The target is the nascent polypeptide-associated complex protein of a Candidatus Woesearchaeota archaeon, or possibly one domain of it: MFGLKIKDMMKAMQKLGIKQEKVDSEEVVISCKDKDIVIKNPDVVIVDFQGQKVFQISGVIEERKKIGISDEDVSLVAEKAGVSEEKAREALEEAGGDIAKALLKLEKGE

The starting binder is a 122-residue nanobody (VHH): QVQLQESGGGLVQAGGSLRLSCAASGTIRGINVMGWYRQAPGKERELVASILGGRLTGYADSVKGRFTISRDNAKNTVYLQMNSLKPEDTAVYYCAVLLFAASPSEENELYWGQGTQVTVSS

Computed backbone of the complex, before any changes:
């Protein structure tokens, strides 16, 4: 029979360091070892509990394979093929991160 | 549509202990904070303790070290263990749950129990 309105509840919670945060987000990416989990145009709600943030994220979930191209791989391809690091990175991206395939492409396509 | 049922209130001597329980029925999903509020006669209602996710807890300064909030997520039940009770802890204790909206365009939802009386005699 007796209750506070949401506004009063939120004020009391803020005194304990509990607050809701607004975020307009175009994309959420969860970067995993072997894949990315991507949510485009997500709904994101944040509750900050005394400095610890809790996220609720909803929307359409997509998975993408991670392209594992390191700067070391780029330098190796560039050195072996005799090309710029920019061209080496492009070849690695086209080869899905496979150094041998990237080198073959650079030899064939001059 | 969340319904909350408190139990465990009563009369206890100063220095004693009580354990309040609040069982929730209905659908609780998403981020939610359950907690205990109290109101003594002639005083404003105050937040006593709150819990999120079974681990994140917050307490009013007046009860820190004496009260412990806990939650059984499988049963949707929140507990308040009250130790070293003082006459100034005398109040009606209310359980509440705040459901945070799933999107920024929706509104949060607040549900209250009916309250349980705790009386601490000197």

Both chains are numbered sequentially, without an antibody numbering scheme. All structures and binding changes described here are computational predictions, not measurements.

The site is largely hydrophobic and has two parts. The target's N-terminal loop and helix present Leu4, Ile6, Met9, Met13 and Leu16 to the binder's framework (Tyr37, Leu47, Trp112), Val33 of CDR1, and Leu98 and Leu110 of CDR3. The target's strands present Val47, Phe49 and Val54 to the binder's Ile31 in CDR1 and Leu52 and Leu56 in CDR2. The binder's Phe100 spans both parts. Each variant is compared with the baseline, the best design up to that point.

The binder with I31V+P104A+L110F is predicted to underperform the baseline. Beforehand, its Ile31 lies against target Val47, Val54, Phe55 and Gln56, its Pro104 against target Asp43, and its Leu110 against the helix. Trimming two contacting side chains and enlarging a third may spoil the fit, but the variant yields no reliable pose, and the effects cannot be separated.

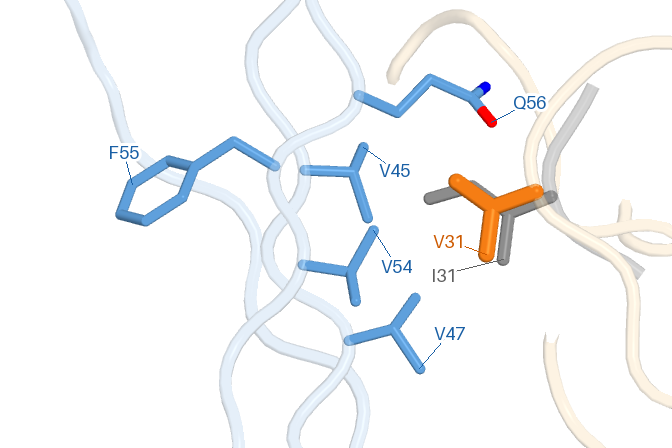
I31V beside target Val47, Val54, Phe55 and Gln56, with the old side chain in gray, the new one in orange and target residues in blue. Each close-up shows one of several predicted models, with close polar atoms joined by dashes; only those that persist from model to model count as bonds in the text.

The sequence containing G58A is predicted to bind more tightly. Gly58, in the binder's CDR2, only grazes target Leu16, Phe49 and Gln50, whereas alanine rests against Leu16 and Phe49. The added methyl group probably fills a small hydrophobic gap between helix and strand. G58A enters the baseline.

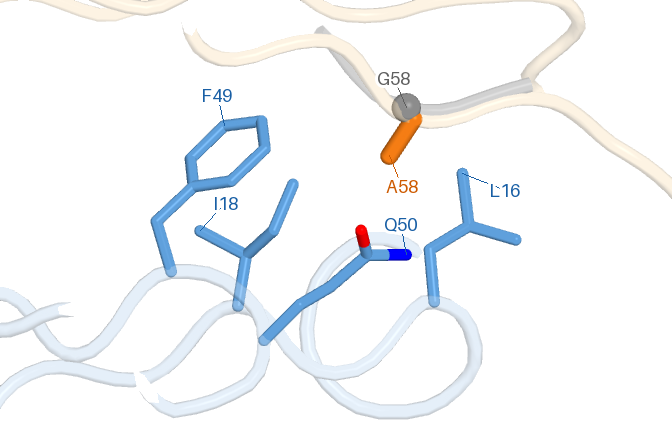
G58A with target Leu16, Ile18, Phe49 and Gln50.

Once P104K is introduced, the modelled binder is neither tighter nor weaker. This CDR3 position exchanges proline's contact with target Asp43 for a salt bridge to target Asp24, while the binder's Arg45 loses touch with target Leu4. The ion pair may only repay the lost contacts and the cost of shedding water. The change is not retained.

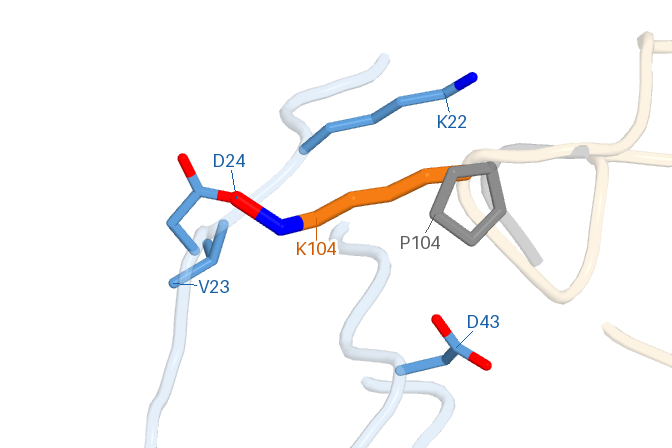
P104K with target Lys22, Val23, Asp24 and Asp43.

With N108F, the binder is expected to grip the target far worse. Its Asn108, in CDR3, touches target Ile6 and hydrogen bonds to target Gln20. A phenyl ring cannot make that bond and needs more room, although without a dependable pose neither explanation can be confirmed.

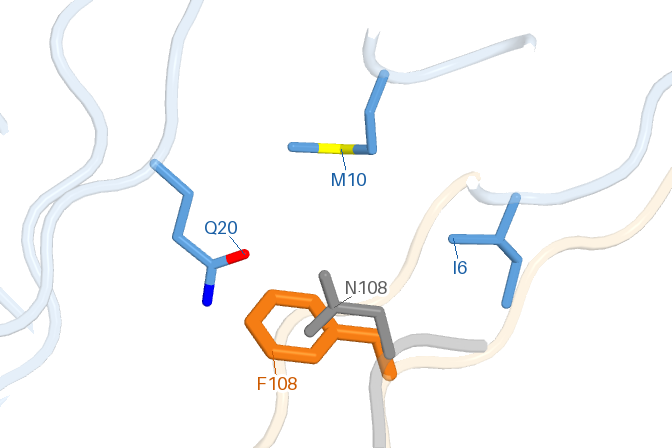
N108F, laid onto the earlier design's pose, with target Ile6, Met10 and Gln20.

If L56F+T57R+L98G is introduced, predicted binding weakens greatly. In the baseline, binder Leu56 meets target Phe49 and Gln52, binder Thr57 sits at the margin, and binder Leu98 covers target Met13. Glycine would strip away that cover while CDR2 gains bulk and charge. The model cannot place this variant with confidence, and no single change can be blamed.

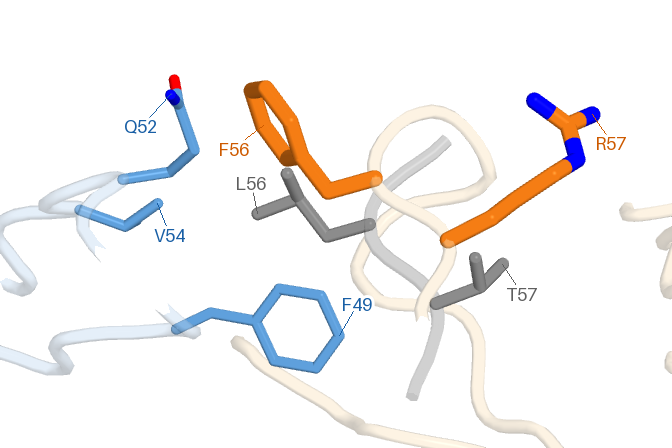
L56F and T57R near target Phe49, Gln52 and Val54.

The binder with R29Y matches the baseline in predicted binding. Neither arginine nor tyrosine at this CDR1 position makes a lasting contact with the target, which probably explains why losing a charge matters so little. Arg29 stays.

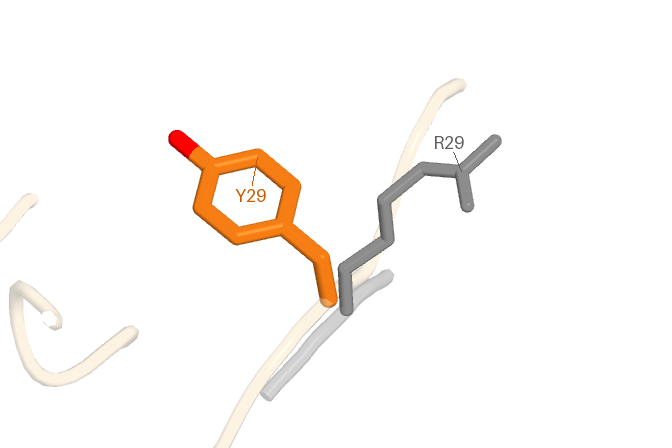
R29Y, with no target residue close enough to be drawn.

The sequence containing L98D+F100Y+A101I is predicted to bind much more loosely. Binder position 98 gives up target Met13 for Met9, and the tyrosine at 100 keeps target Met13, Gln20 and Val47 but loses Met10. Binder Ile101 gains a backbone hydrogen bond to target Lys22, and other new contacts appear along the strands. A carboxylate among methionines is a plausible cost that outweighs these gains, though it is not tested alone.

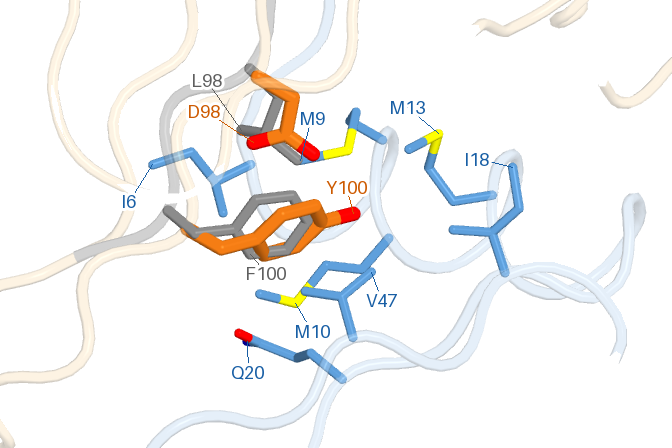
F100Y and L98D with target Met9, Met10, Met13, Gln20 and Val47.

Once A58P+A96L+L98E is introduced, the binder becomes far weaker in the model, and no trustworthy pose emerges. Proline replaces the binder alanine touching target Leu16 and Phe49, leucine enlarges a CDR3 residue skimming target Met9, and glutamate brings charge toward target Met13. Backbone strain, crowding or charge burial could each be responsible.

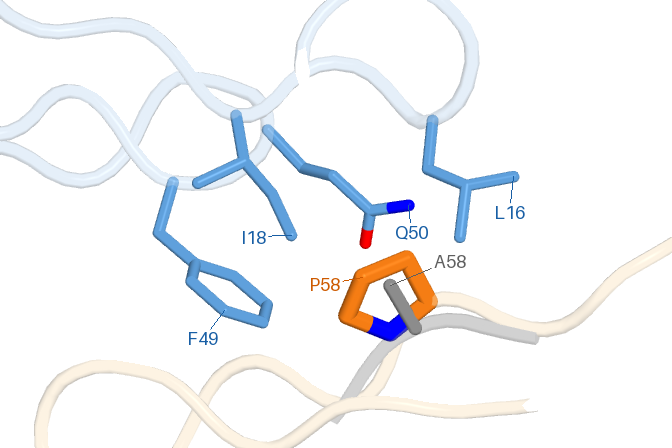
A58P, laid onto the earlier design's pose, with target Leu16, Ile18, Phe49 and Gln50.

With M34F+P104K+L110N, the binder is predicted to grip the target better. Its Asn110 keeps leucine's contacts with target Ile6 and Met9, drops Lys5, and hydrogen bonds to the backbone of target Leu4. Its Lys104 pairs with target Asp24 and bonds to the backbone of Val23, while position 34 in CDR1 remains out of steady contact. Target Met10 passes from binder Phe100 to Leu98, and binder Ala58 reaches target Gln50. Since P104K alone makes little difference, the gain probably involves the other changes or their combination. All three join the baseline.

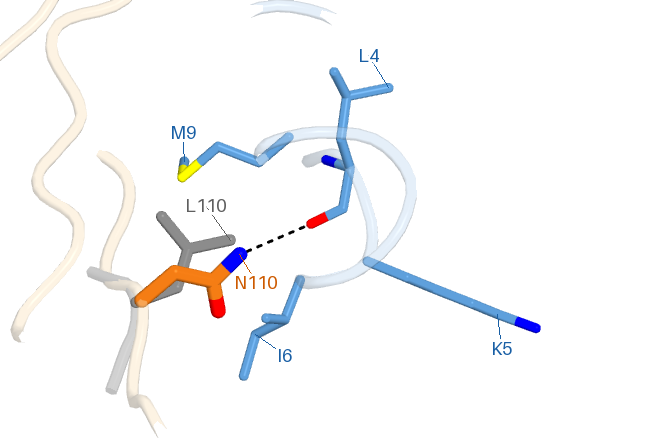
L110N with target Leu4, Lys5, Ile6 and Met9.

If V33W+T57V+S103R is introduced, binding is expected to weaken greatly. Where binder Val33 touches only target Met13, tryptophan also reaches Met9 and Ile18, but binder Phe100 loses Met13. Binder Arg103 forms a salt bridge with target Asp43, and position 57 stays peripheral. The indole may displace a useful neighbor, although the combination leaves this uncertain. New contacts evidently need not mean a better fit.

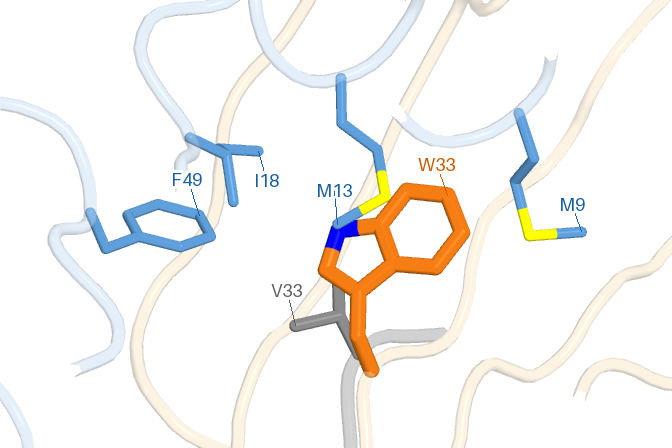
V33W with target Met9, Met13, Ile18 and Phe49.

The binder with S103D is predicted to match the baseline. Its Ser103, in CDR3, lies against target Asp43, so the change brings two negative charges together. The absence of a clear penalty suggests that water screens them at this edge of the site. The change is not kept.

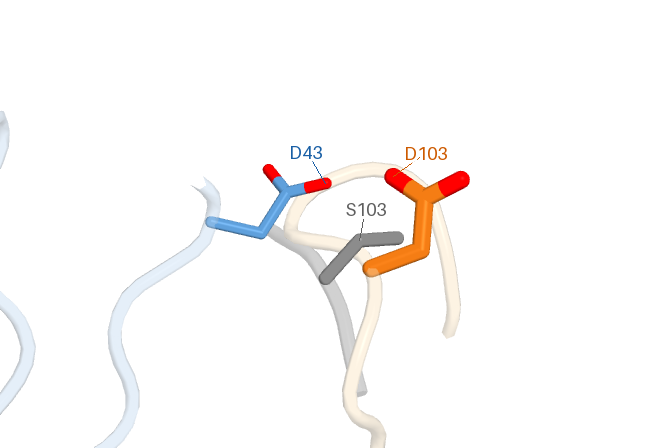
S103D beside target Asp43.

The sequence containing T57I binds with essentially unchanged tightness in the model. Like threonine, isoleucine only brushes target Phe49 and Gln50, and the neighboring binder Ala58 loses Gln50. The extra hydrophobic surface apparently finds little to cover, and Thr57 remains.

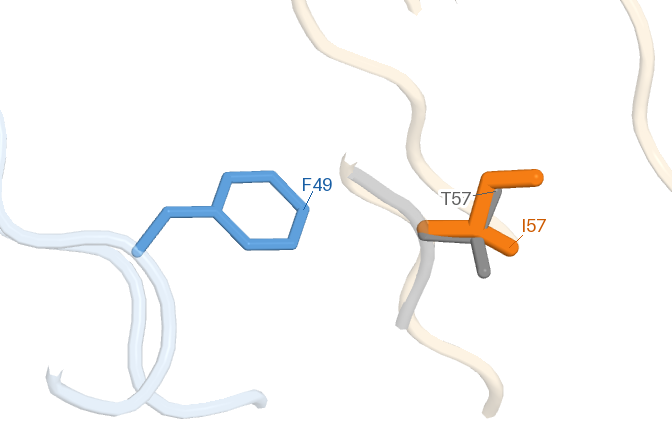
T57I near target Phe49.

Once N108Y is introduced, the binder is predicted to become weaker. Tyrosine preserves a hydrogen bond to target Gln20 and adds contacts with Ile6 and Met10, but binder Leu98 shifts from target Met9 and Met10 toward Ile6. Since both aromatic replacements at 108 fare poorly, and this one retains the bond, bulk seems a likely shared problem.

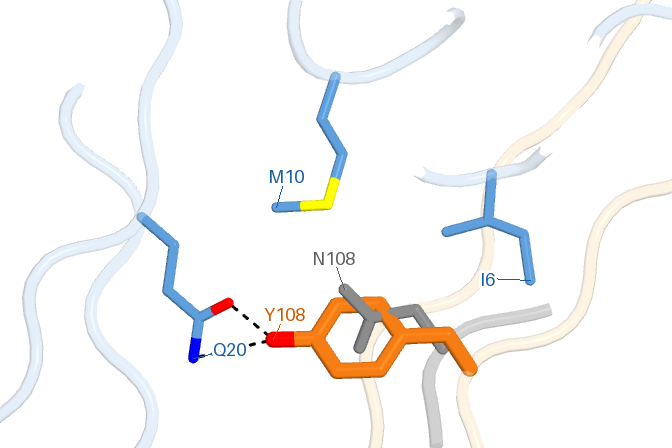
N108Y with target Ile6, Met10 and Gln20.

With F100Y, the binder's computed grip is about the same. The ring still meets target Gln20 and Val47, though no longer Met13, so the hydroxyl appears tolerated without being useful. This points toward L98D or A101I as the source of the earlier loss with L98D+F100Y+A101I. Phe100 is retained.

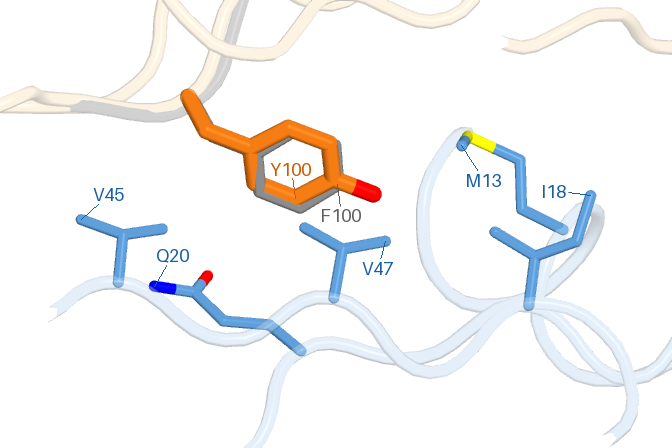
F100Y with target Met13, Ile18, Gln20, Val45 and Val47.

If N110A is introduced, predicted binding stays about the same. Alanine still touches target Ile6 and Met9 but cannot reproduce asparagine's hydrogen bond to the Leu4 backbone. Nearby contacts rearrange, with binder Tyr37 and Leu98 losing target Met9 and binder Phe100 regaining Met10. The bond therefore seems dispensable, though the baseline keeps Asn110.

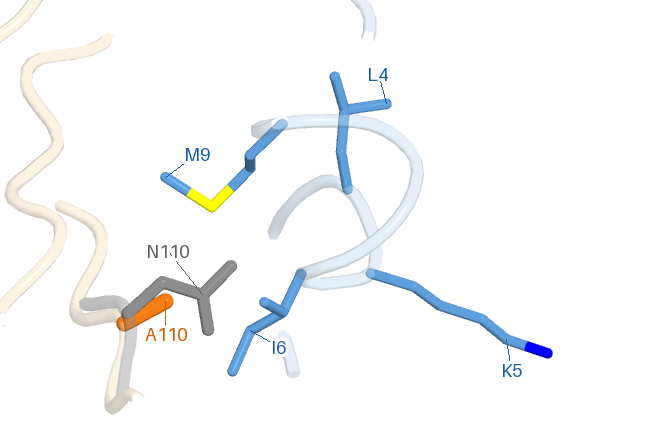
N110A with target Leu4, Lys5, Ile6 and Met9.

The binder with G30S+L98W+F100V underperforms the baseline in the prediction. Its Ser30, in CDR1, gains a hydrogen bond to target Gln56, and its Trp98 spreads to target Ile6 and Gln20 while leaving Met9. Its Val100 keeps only target Val47. Binder Ile31 also loses target Val54, and binder Tyr37 and Arg45 lose target Leu4. Moving bulk from position 100 to 98 may unsettle both parts of the site, but the individual effects are unresolved.

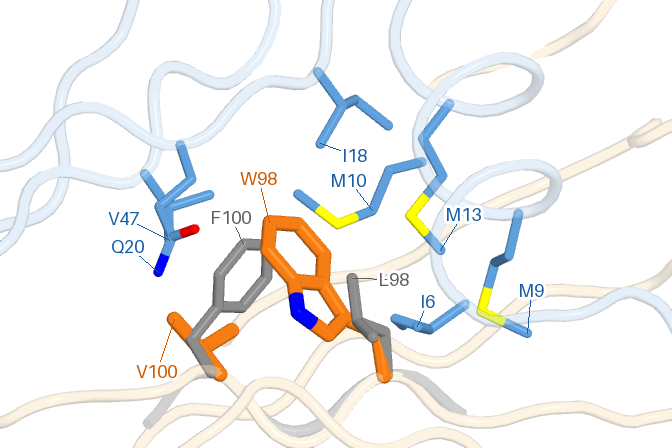
L98W and F100V with target Ile6, Met9, Met10, Met13, Gln20 and Val47.

The sequence containing N110L, which restores the starting residue, is predicted to bind more loosely. Leucine touches target Ile6 and Met9 without bonding to Leu4, while binder Arg45 loses target Leu4 and binder Leu98 loses Met10. Alanine lacks the same bond at no evident cost, so leucine's nonpolar bulk is the likelier difficulty. This reversal indicates that L110N contributes to the earlier gain.

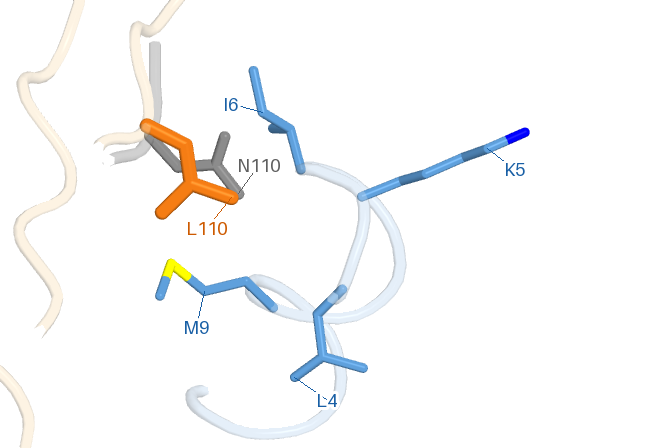
N110L with target Leu4, Lys5, Ile6 and Met9.

Once Y59R is introduced, the binder is expected to be neither tighter nor weaker. Both side chains at this CDR2 position make only glancing contact with target Leu16, and binder Ala58 loses target Gln50. The position seems too peripheral for the exchange to matter, and Tyr59 stays.

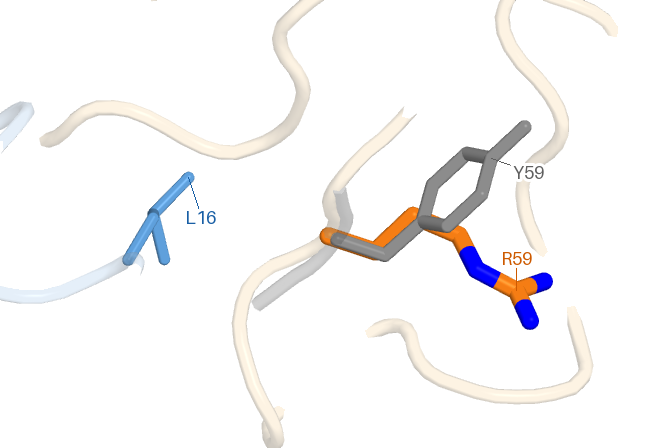
Y59R near target Leu16.

With N110S, the modelled binder grips the target about the same. Serine maintains contact with target Ile6 and Met9, but neither it nor binder Trp112 now hydrogen bonds to the Leu4 backbone. Binder Leu98 and Asn108 gain target Ile6, and binder Phe100 gains Met10, perhaps in compensation. As with alanine, a small side chain appears sufficient, but the change is not adopted.

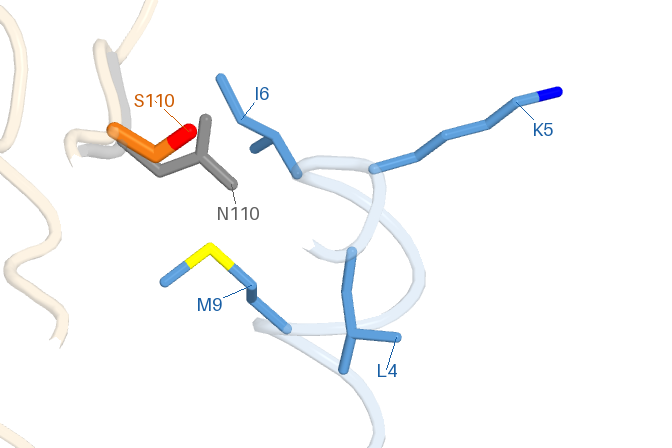
N110S with target Leu4, Lys5, Ile6 and Met9.

The best design overall carries M34F+G58A+P104K+L110N. It has a confidently modelled interface and is predicted to bind far better than the starting nanobody. Its sequence is: QVQLQESGGGLVQAGGSLRLSCAASGTIRGINVFGWYRQAPGKERELVASILGGRLTAYADSVKGRFTISRDNAKNTVYLQMNSLKPEDTAVYYCAVLLFAASKSEENENYWGQGTQVTVSS

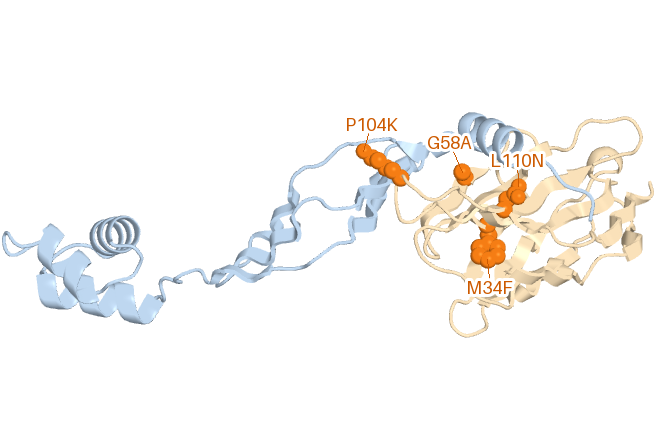
The whole final complex, with the target in pale blue, the binder in pale orange and side chains that differ from the start as orange spheres.

For this target, the predictions favor closely fitted hydrophobic cover of both the helix and the strands. On the binder, Val33, Tyr37, Leu47, Leu98 and Trp112 meet the target's methionine-rich N-terminal region, while Ile31, Leu52 and Leu56 cover the strand surface around target Val47, Phe49 and Val54. An aromatic residue at binder position 100, phenylalanine or tyrosine, suits target Gln20 and Val47. Support for the rest of this core comes from its modelled contacts and from combined changes, so its individual requirements are less certain.

The clearest predicted preferences are for compact binder side chains: alanine over glycine at 58, between target Leu16 and Phe49; asparagine over an aromatic ring at 108, beside target Gln20; and asparagine, alanine or serine rather than leucine at 110, beside target Ile6 and Met9. Lysine at binder position 104 complements target Asp24 but brings no clear gain alone, and the contribution of binder Phe34 is unresolved. Binder positions 29, 57, 59 and 103 tolerate the single changes tried without benefit. The predictions argue against added bulk that pushes neighboring residues off the helix and, more tentatively, against tryptophan at binder position 33 or replacing binder Leu98 with an acidic, very small or very large residue.